A loop tyrosine, with a phenylalanine and a lysine- and arginine-bearing helix nearby, is the most distinctive residue of this site on bacterial 7,8-dihydroneopterin aldolase, an enzyme of folate biosynthesis.

Target sequence: MDKIIVKGLRVFAYHGVNAEEKRDGQHFIIDLTASVDLSAACASDSIDDTVSYAKIMKTAIRVMTEQSYDLLERVAQRVAEQIFQEYPAVVELEVLLMKPEAPIQAEFEYTAVSITRKRSDFD

The starting minibinder, 69 residues long: QTREEYERAMRLLREMQRVHAPYHRLMLRVDEELRAAGVAPGETRRTVDAIRQEMNAILERYLDLIFGV

Folding the sequences together gives this model.
């Protein structure tokens, strides 16, 4: 199925279980892959026949910043819920939510959660 | 929109969260304490929700400017 992709969306937020994370915040990186039938937009060249990646980014930033959560799993789930609610044409969504600055004394690029949700998962 | 404008907008969003996050946590705690005490939903919970809604509306307007939507 056709896809709309947002890769590397950087958002500062206060998610996390540790007191330092709740006090100081950190940067998160979000990859979103939305499955959408794009055949109409491909034929028409009309923005009305697609799902705006800018609006998807806006929704993700709003979810990331309007409330804080302890678990990345919960944050990723909330992003998926809101995307499905606001963009009826999206039938599947993959969310990769990364913590490159996680307060762990180790060398790594990031820790992350990845979830895949279908619209039917919310029936 | 320039990169500098976007980066400034994201810094302002970070500063808004710095105030909002602890306030939101406090309001959730207050609501839980009231529920545990058997206090029925009322003006206090409606007031907390209204403040969150207003802060979210301000955020939404700002994001509209940044993304041109």
């Amino acid at each position: 199925m056709d896809k709309i992709i947002v890769k590397g969306l950087r958002v500062f937020a206060y998610h996390g279980v540790n007191a330092e994370e709740k006090r100081d915040g950190q940067h998160f990186i979000i990859d979103l892959t939305a499955s959408v039938d794009l055949s109409a937009a491909c034929a028409s060249d009309s923005i009305d026949d697609t799902v705006s990646y800018a609006k998807i980014m806006k929704t993700a930033i709003r979810v990331m910043t309007e409330q804080s959560y302890d678990l990345l799993e919960r944050v990723a789930q909330r992003v998926a819920e809101q995307i499905f609610q606001e963009y009826p044409a999206v039938v599947e969504l993959e969310v990769l939510l990364m913590k490159p600055e996680a307060p762990i004394q180790a060398e790594f690029e990031y820790t992350a959660v990845s979830i895949t949700r279908k619209r039917s998962d919310f029936d | 929109q320039t990169r500098e404008e976007y980066e400034r907008a994201m810094r302002l969003l970070r500063e808004m969260q710095r105030v909002h996050a602890p306030y939101h946590r406090l309001m959730l705690r207050v609501d839980e304490e009231l529920r545990a005490a058997g206090v029925a939903p009322g003006e206090t919970r409606r007031t907390v929700d209204a403040i969150r809604q207003e802060m979210n509306a301000i955020l939404e307007r700002y994001l509209d400017l940044i993304f041109g939507v």

All structures and effects here were computed rather than measured, with each outcome resting on how a prediction model rated the interface. The starting design had no reliable placement on the target. Each step made replacements in the best binder so far, the incumbent.

In step 1, the predicted binding outcome for p.Gln17Glu and p.His24Asn in helix 1 plus p.Gln53Glu in helix 2 was a loss against the start. Neither design docked convincingly, so no contacts could explain it.

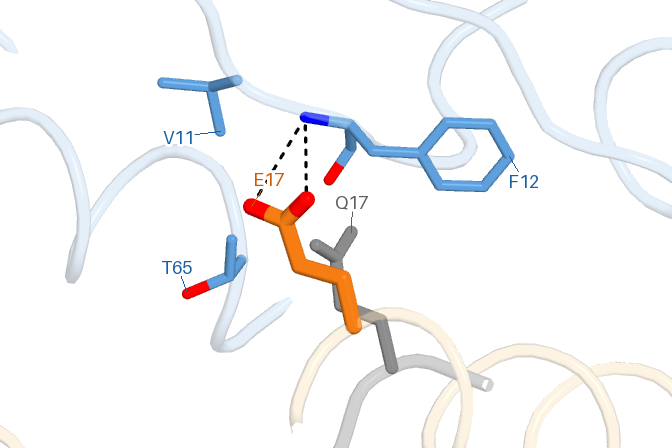
The p.Gln17Glu replacement, old side chain gray and new orange, with target Val11, Phe12 and Thr65 in blue. Only one of the repeated predictions is pictured each time, with dashes for its possible hydrogen bonds; only those that persist from model to model count as bonds in the text.

Owing to p.His24Asn and p.Val30Thr, both in helix 1, the modelled complex weakened in step 2. Its arrangement remained uncertain, leaving the cause open, and the start stayed the incumbent.

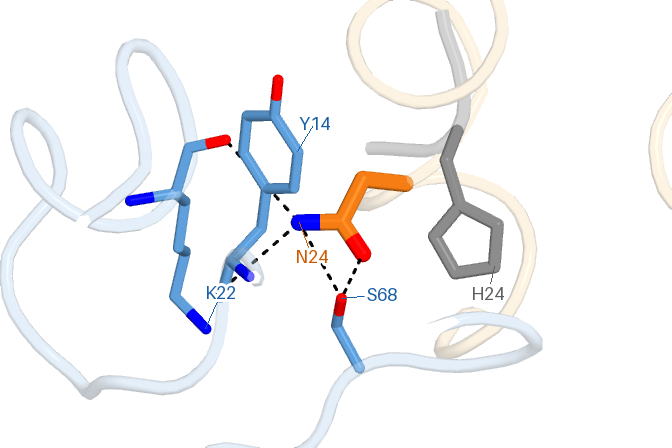
The p.His24Asn replacement with target Tyr14, Lys22 and Ser68.

Relative to the incumbent, p.Arg18Val in helix 1 and p.Asp64Val in helix 2 made a poorer predicted binder in step 3. Again no dependable pose emerged. Beta-branched valine generally suits helices poorly, which may have contributed.

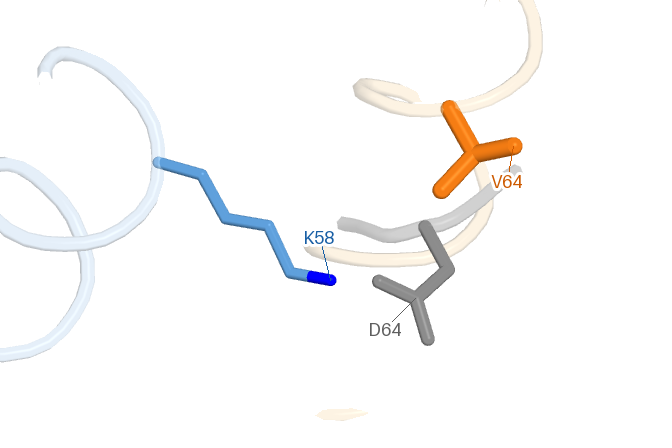
The p.Asp64Val replacement beside target Lys58.

After p.Gln17Glu, p.His24Asn and p.Met27Gln in helix 1, the predicted affinity in step 4 was far higher, and this variant became the incumbent. A defined pose appeared. Binder Glu17 lay against target Phe12, while binder Asn24 rested on target Tyr14 and hydrogen-bonded to the backbone of target Lys22. A small amide can plausibly do both jobs, lying against a ring while reaching a peptide group.

Binder Gln27 made no lasting contact. Yet the other two replacements had also been in step 1, so their value apparently depended on the surrounding sequence, and none could take sole credit.

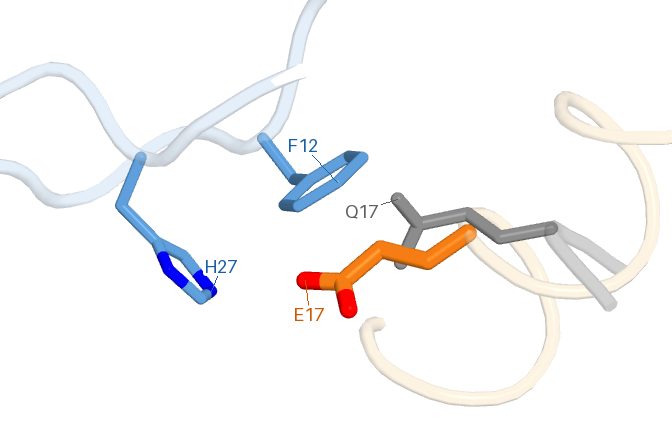
The p.Gln17Glu replacement with target Phe12 and His27.

For step 5's variant, p.Leu59Arg in helix 2 with p.Gly68His in the terminal loop, the computed affinity declined sharply. The old residues had only grazed target Thr65 and Lys58, respectively, hardly enough to explain why the pose became uncertain. Positive charge near target Arg62, or losing a flexible glycine at the helix end, may have been responsible.

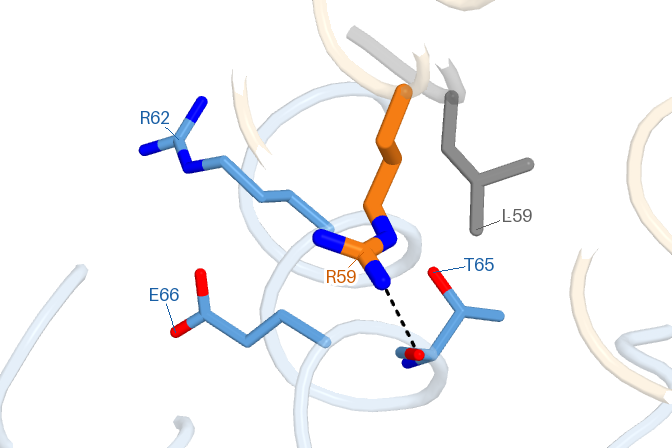
The p.Leu59Arg replacement with target Arg62, Thr65 and Glu66.

In terms of predicted binding, p.Glu17Asp with p.Glu60Ala in step 6 was a large setback from the incumbent. Binder Glu60, in helix 2, had formed salt bridges with target Lys58 and Arg62, which alanine cannot make. Aspartate also offered less reach toward target Phe12. Either change could have unsettled the docking.

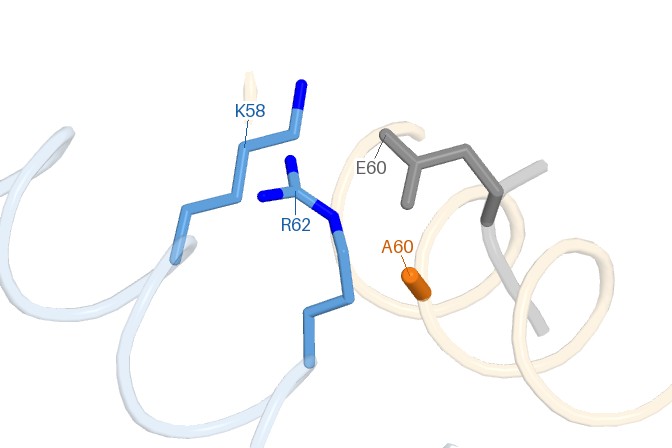
The p.Glu60Ala replacement with target Lys58 and Arg62.

In step 7, the modelled outcome for p.Ala21Leu, p.Leu59Val and p.Phe67Thr was a heavy loss against the incumbent. Binder Ala21 (helix 1) and Leu59 had been marginal contacts, but Phe67, late in helix 2, had covered target Ala54, Met57, Lys58 and Ile61. Small, polar threonine probably could not cover that largely nonpolar helical patch, and no clear pose remained.

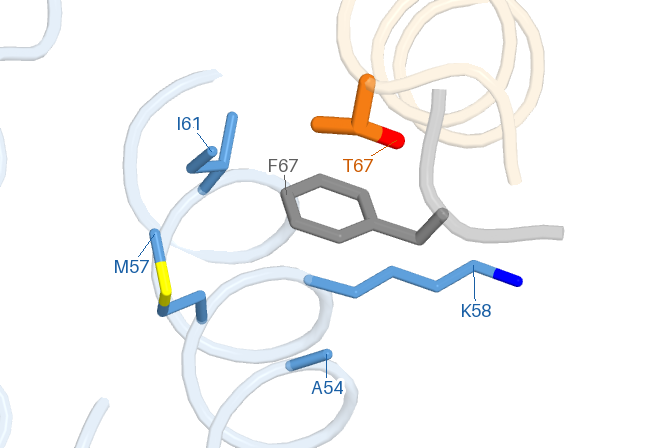
The p.Phe67Thr replacement with target Ala54, Met57, Lys58 and Ile61.

With p.Leu13Ile, p.Asn56Gly and p.Phe67His in step 8, the predicted complex weakened greatly and lost its defined arrangement. Binder Leu13 in helix 1 had no stable partner, whereas Asn56 in helix 2 had leaned on target Glu66 and hydrogen-bonded to its backbone. Glycine removed that side chain and may have loosened the helix, while histidine offered the nonpolar patch a smaller, more polar ring.

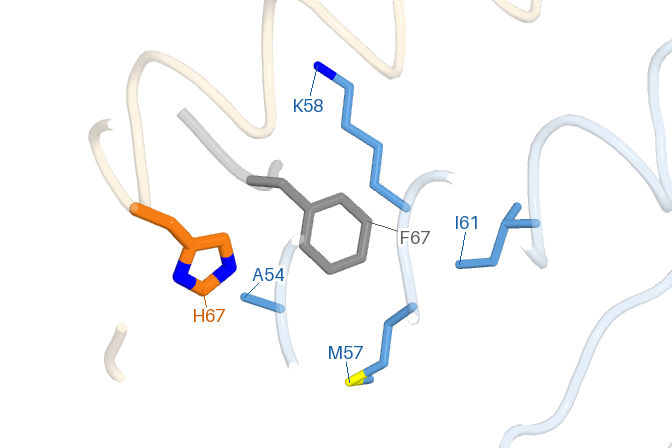
The p.Phe67His replacement with target Ala54, Met57, Lys58 and Ile61.

Compared with the incumbent, p.Met55Ser and p.Asn56His in helix 2 gave a much poorer predicted binder in step 9, without a trustworthy placement. Binder Met55 had only brushed target Thr65 and Glu66. Disrupting the backbone hydrogen bond made by binder Asn56 was a plausible cause, though serine's weaker helix preference could also have mattered.

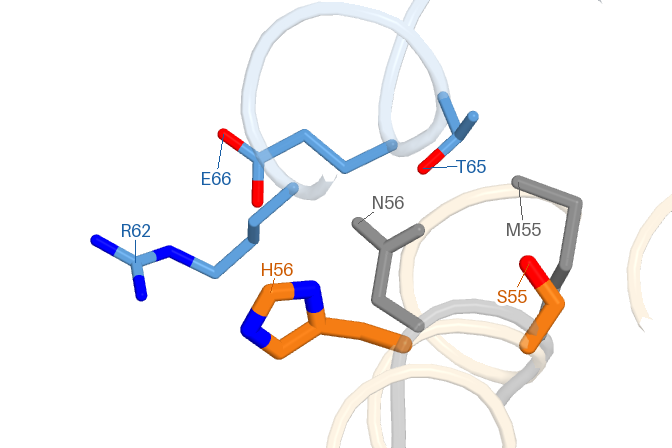
The p.Asn56His and p.Met55Ser replacements with target Arg62, Thr65 and Glu66.

After p.Gln27Met in helix 1 and p.Thr44Ile in helix 2, the expected affinity in step 10 was higher, and both were carried forward. Neither position held a steady target contact before or after, but binder Arg52 gained a hydrogen bond to target Gln67. The effect was presumably indirect, perhaps through the binder's own packing. Restoring methionine also showed that binder Gln27 was dispensable in this background.

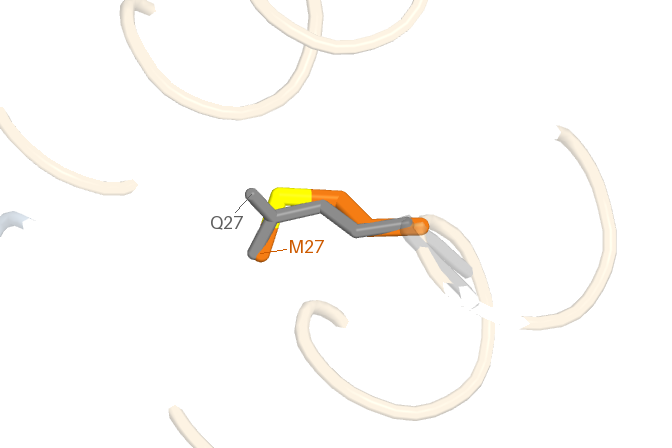
The p.Gln27Met replacement, with no target residue near enough to draw.

For the p.Leu13Arg, p.Ala21Glu and p.Phe67Lys variant of step 11, the predicted affinity fell steeply and the docking became unreliable. Binder Leu13 and Ala21 had lightly touched target Ile61 and Tyr14, respectively. All three replacements introduced charge, and the lysine looked especially ill-suited, displacing an aromatic ring from a nonpolar patch beside target Lys58.

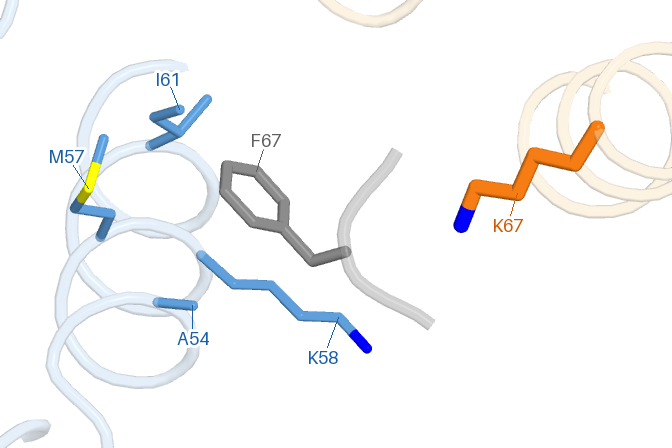
The p.Phe67Lys replacement with target Ala54, Met57, Lys58 and Ile61.

In terms of modelled binding, p.Glu17Tyr with p.Asn24Tyr in step 12 was a move backward from the incumbent. Binder Tyr17 kept the contact with target Phe12, bonded to its backbone and reached target Val11. Binder Tyr24 stayed on target Tyr14 but traded the backbone hydrogen bond at target Lys22 for one at Ser68.

Elsewhere, binder His20 bonded to the backbone of target Thr65, and binder Glu60 regained a salt bridge to target Lys58 that the incumbent lacked. These contacts did not readily explain the loss: a busier interface is not necessarily a better one.

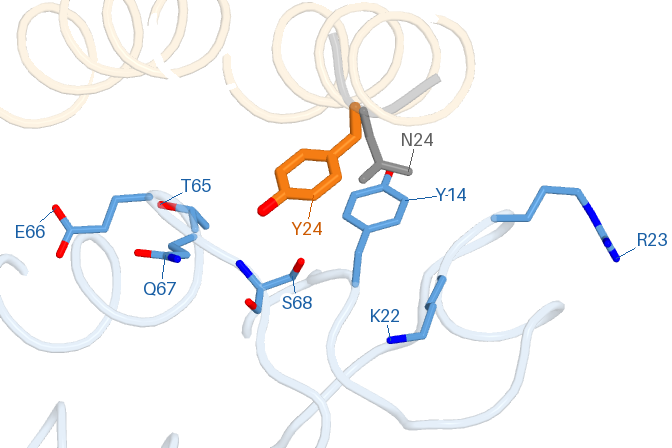
The p.Asn24Tyr replacement with target residues including Tyr14, Lys22 and Ser68.

In step 13, the computed outcome for p.Ala21His, p.Arg52Asn and p.Met55Gln was a large loss against the incumbent, leaving no settled pose. Of the three old residues, only Arg52 in helix 2 had engaged substantially, lying against target Gln67 and hydrogen-bonding to it. Asparagine was probably too short to do the same, although its effect was not isolated.

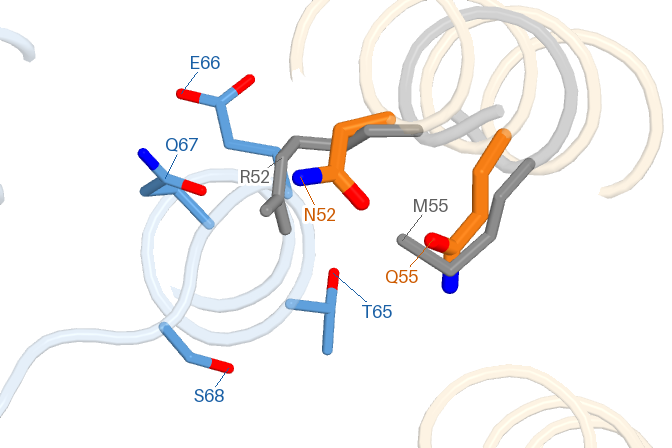
The p.Arg52Asn and p.Met55Gln replacements with target Thr65, Glu66, Gln67 and Ser68.

Owing to p.Asn24Gln and p.Arg52His, the modelled complex weakened severely in step 14, and its geometry became doubtful. Both replacements altered hydrogen-bonding residues. Glutamine's extra methylene may have misplaced the amide relative to the target Lys22 backbone, and histidine lacked arginine's reach toward target Gln67.

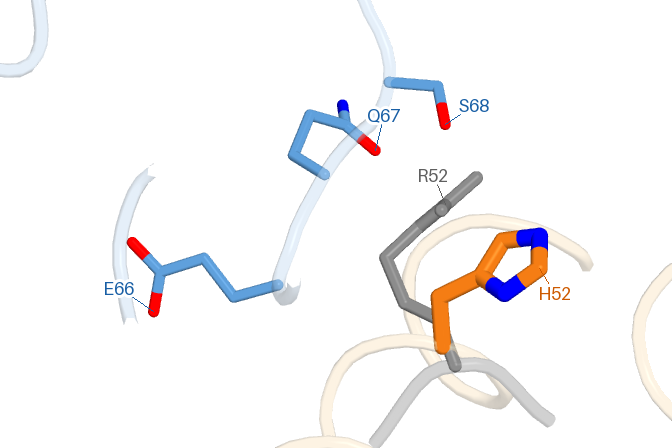
The p.Arg52His replacement with target Glu66, Gln67 and Ser68.

Relative to the incumbent, p.Leu13Ile, p.Ala21Arg and p.Asn24Met made a roughly equivalent predicted binder in step 15, and were not kept. Binder Ile13 lost the faint touch on target Ile61, and binder Met24 retained target Tyr14 without the hydrogen bond to Lys22. Meanwhile, binder Arg21 bonded to the backbone of target Asp24, and binder Arg25 formed a salt bridge with that aspartate. Binder Met16 and Leu28 settled against target Thr65 and Lys22, respectively. These gains may have offset the losses.

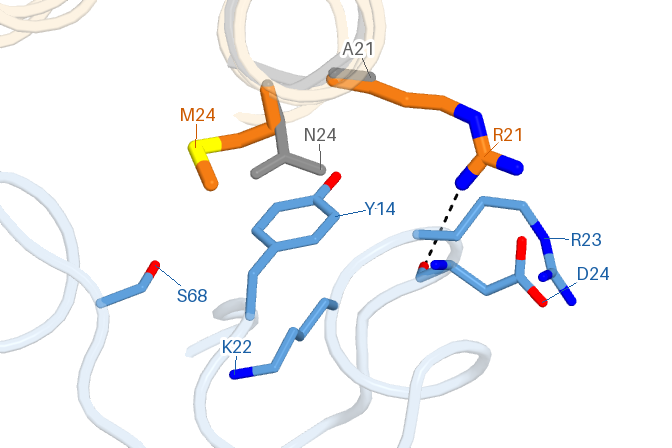
The p.Asn24Met and p.Ala21Arg replacements with target residues including Tyr14, Lys22 and Asp24.

After p.Asn56Gln, p.Glu60Arg and p.Leu63Ile along helix 2, the predicted affinity in step 16 was far lower, with no credible docking. Binder Glu60 had paired with target Arg62, so reversing its charge likely brought repulsion. Binder Leu63 had nestled among target Lys58, Ile61 and Arg62, where isoleucine's branching might fit less well. The longer glutamine may also have missed the target Glu66 backbone.

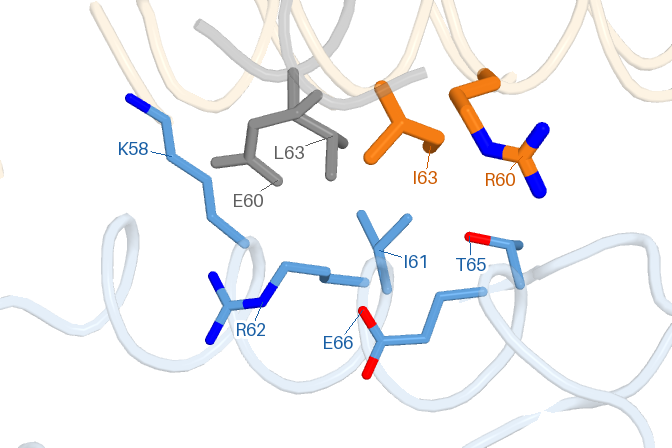
The p.Leu63Ile and p.Glu60Arg replacements with target residues including Lys58, Ile61 and Arg62.

For the p.Asn24Trp and p.Asn56His variant of step 17, the computed affinity declined markedly, although a pose survived. Binder Trp24 preserved the contacts with target Tyr14 and the Lys22 backbone and added target Gln67 and Ser68. The extra bonds from binder His20 and Glu60 seen in step 12 reappeared. However, binder His56 touched target Glu66 without bonding to its backbone, and binder Arg52 lost its hydrogen bond to target Gln67. Those losses may have outweighed the additions.

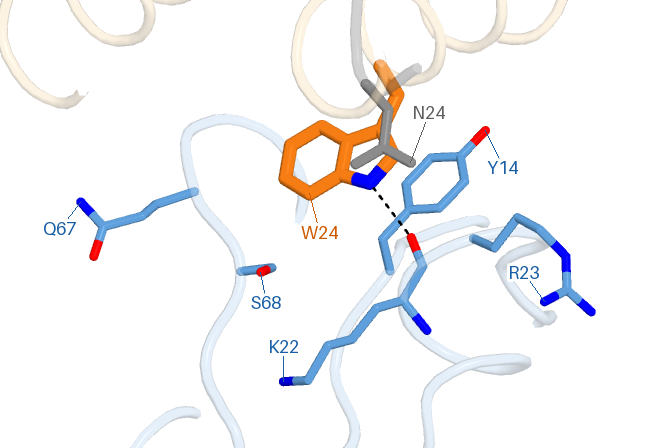
The p.Asn24Trp replacement with target Tyr14, Lys22, Arg23, Gln67 and Ser68.

As for predicted binding, p.Glu17Ile, p.Asn24Lys and p.Phe67Glu in step 18 were a major setback from the incumbent. The old residues had engaged target Phe12, Tyr14 and the patch around Met57, respectively, and the variant could not be placed reliably. Burying a carboxylate on that patch would probably be costly even beside target Lys58, though all three replacements may have contributed.

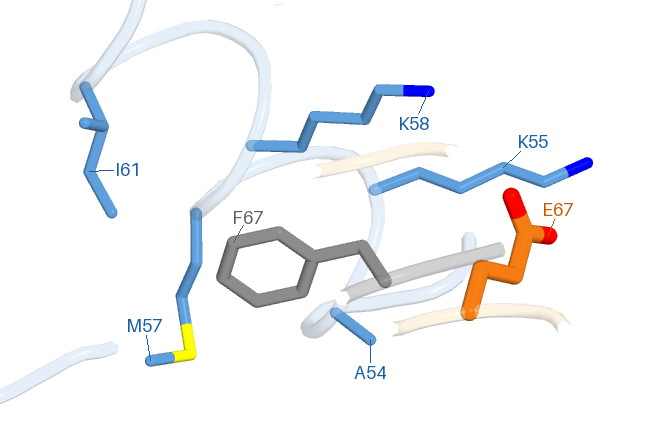
The p.Phe67Glu replacement with target residues including Ala54, Met57, Lys58 and Ile61.

The best design overall came from step 10 and was predicted to bind far better than the start, from which it differed by p.Gln17Glu, p.His24Asn and p.Thr44Ile.

Final sequence: QTREEYERAMRLLREMERVHAPYNRLMLRVDEELRAAGVAPGEIRRTVDAIRQEMNAILERYLDLIFGV

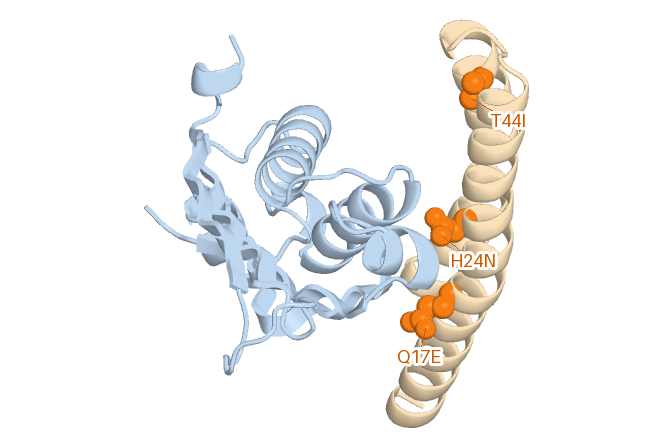
The whole final complex, target pale blue and binder pale orange, with side chains that differ from the start as orange spheres.

On binder helix 2, the predictions favored hydrophobic Phe67 and Leu63 over the target helix around Ile61, flanked by acidic Glu60 and Asp64 pairing with target Arg62 and Lys58, respectively. They also favored a short amide at binder position 56 for the target Glu66 backbone, and a long hydrogen-bond donor, binder Arg52, for target Gln67.

On binder helix 1, they favored Glu17 against target Phe12, His20 against target Tyr14 and Thr65, Asn24 against target Tyr14 and the Lys22 backbone, and Leu28 against target Arg23. Methionine at binder position 24 was tolerated alongside Arg21 and Ile13.

Since replacements always came in groups, the cautions remain inferences. The predictions disfavored variants with polar or charged residues at binder position 67, no acid at 60, substitutes for Asn56, shorter side chains at 52, or bulky aromatics at 24, even when those rings added contacts.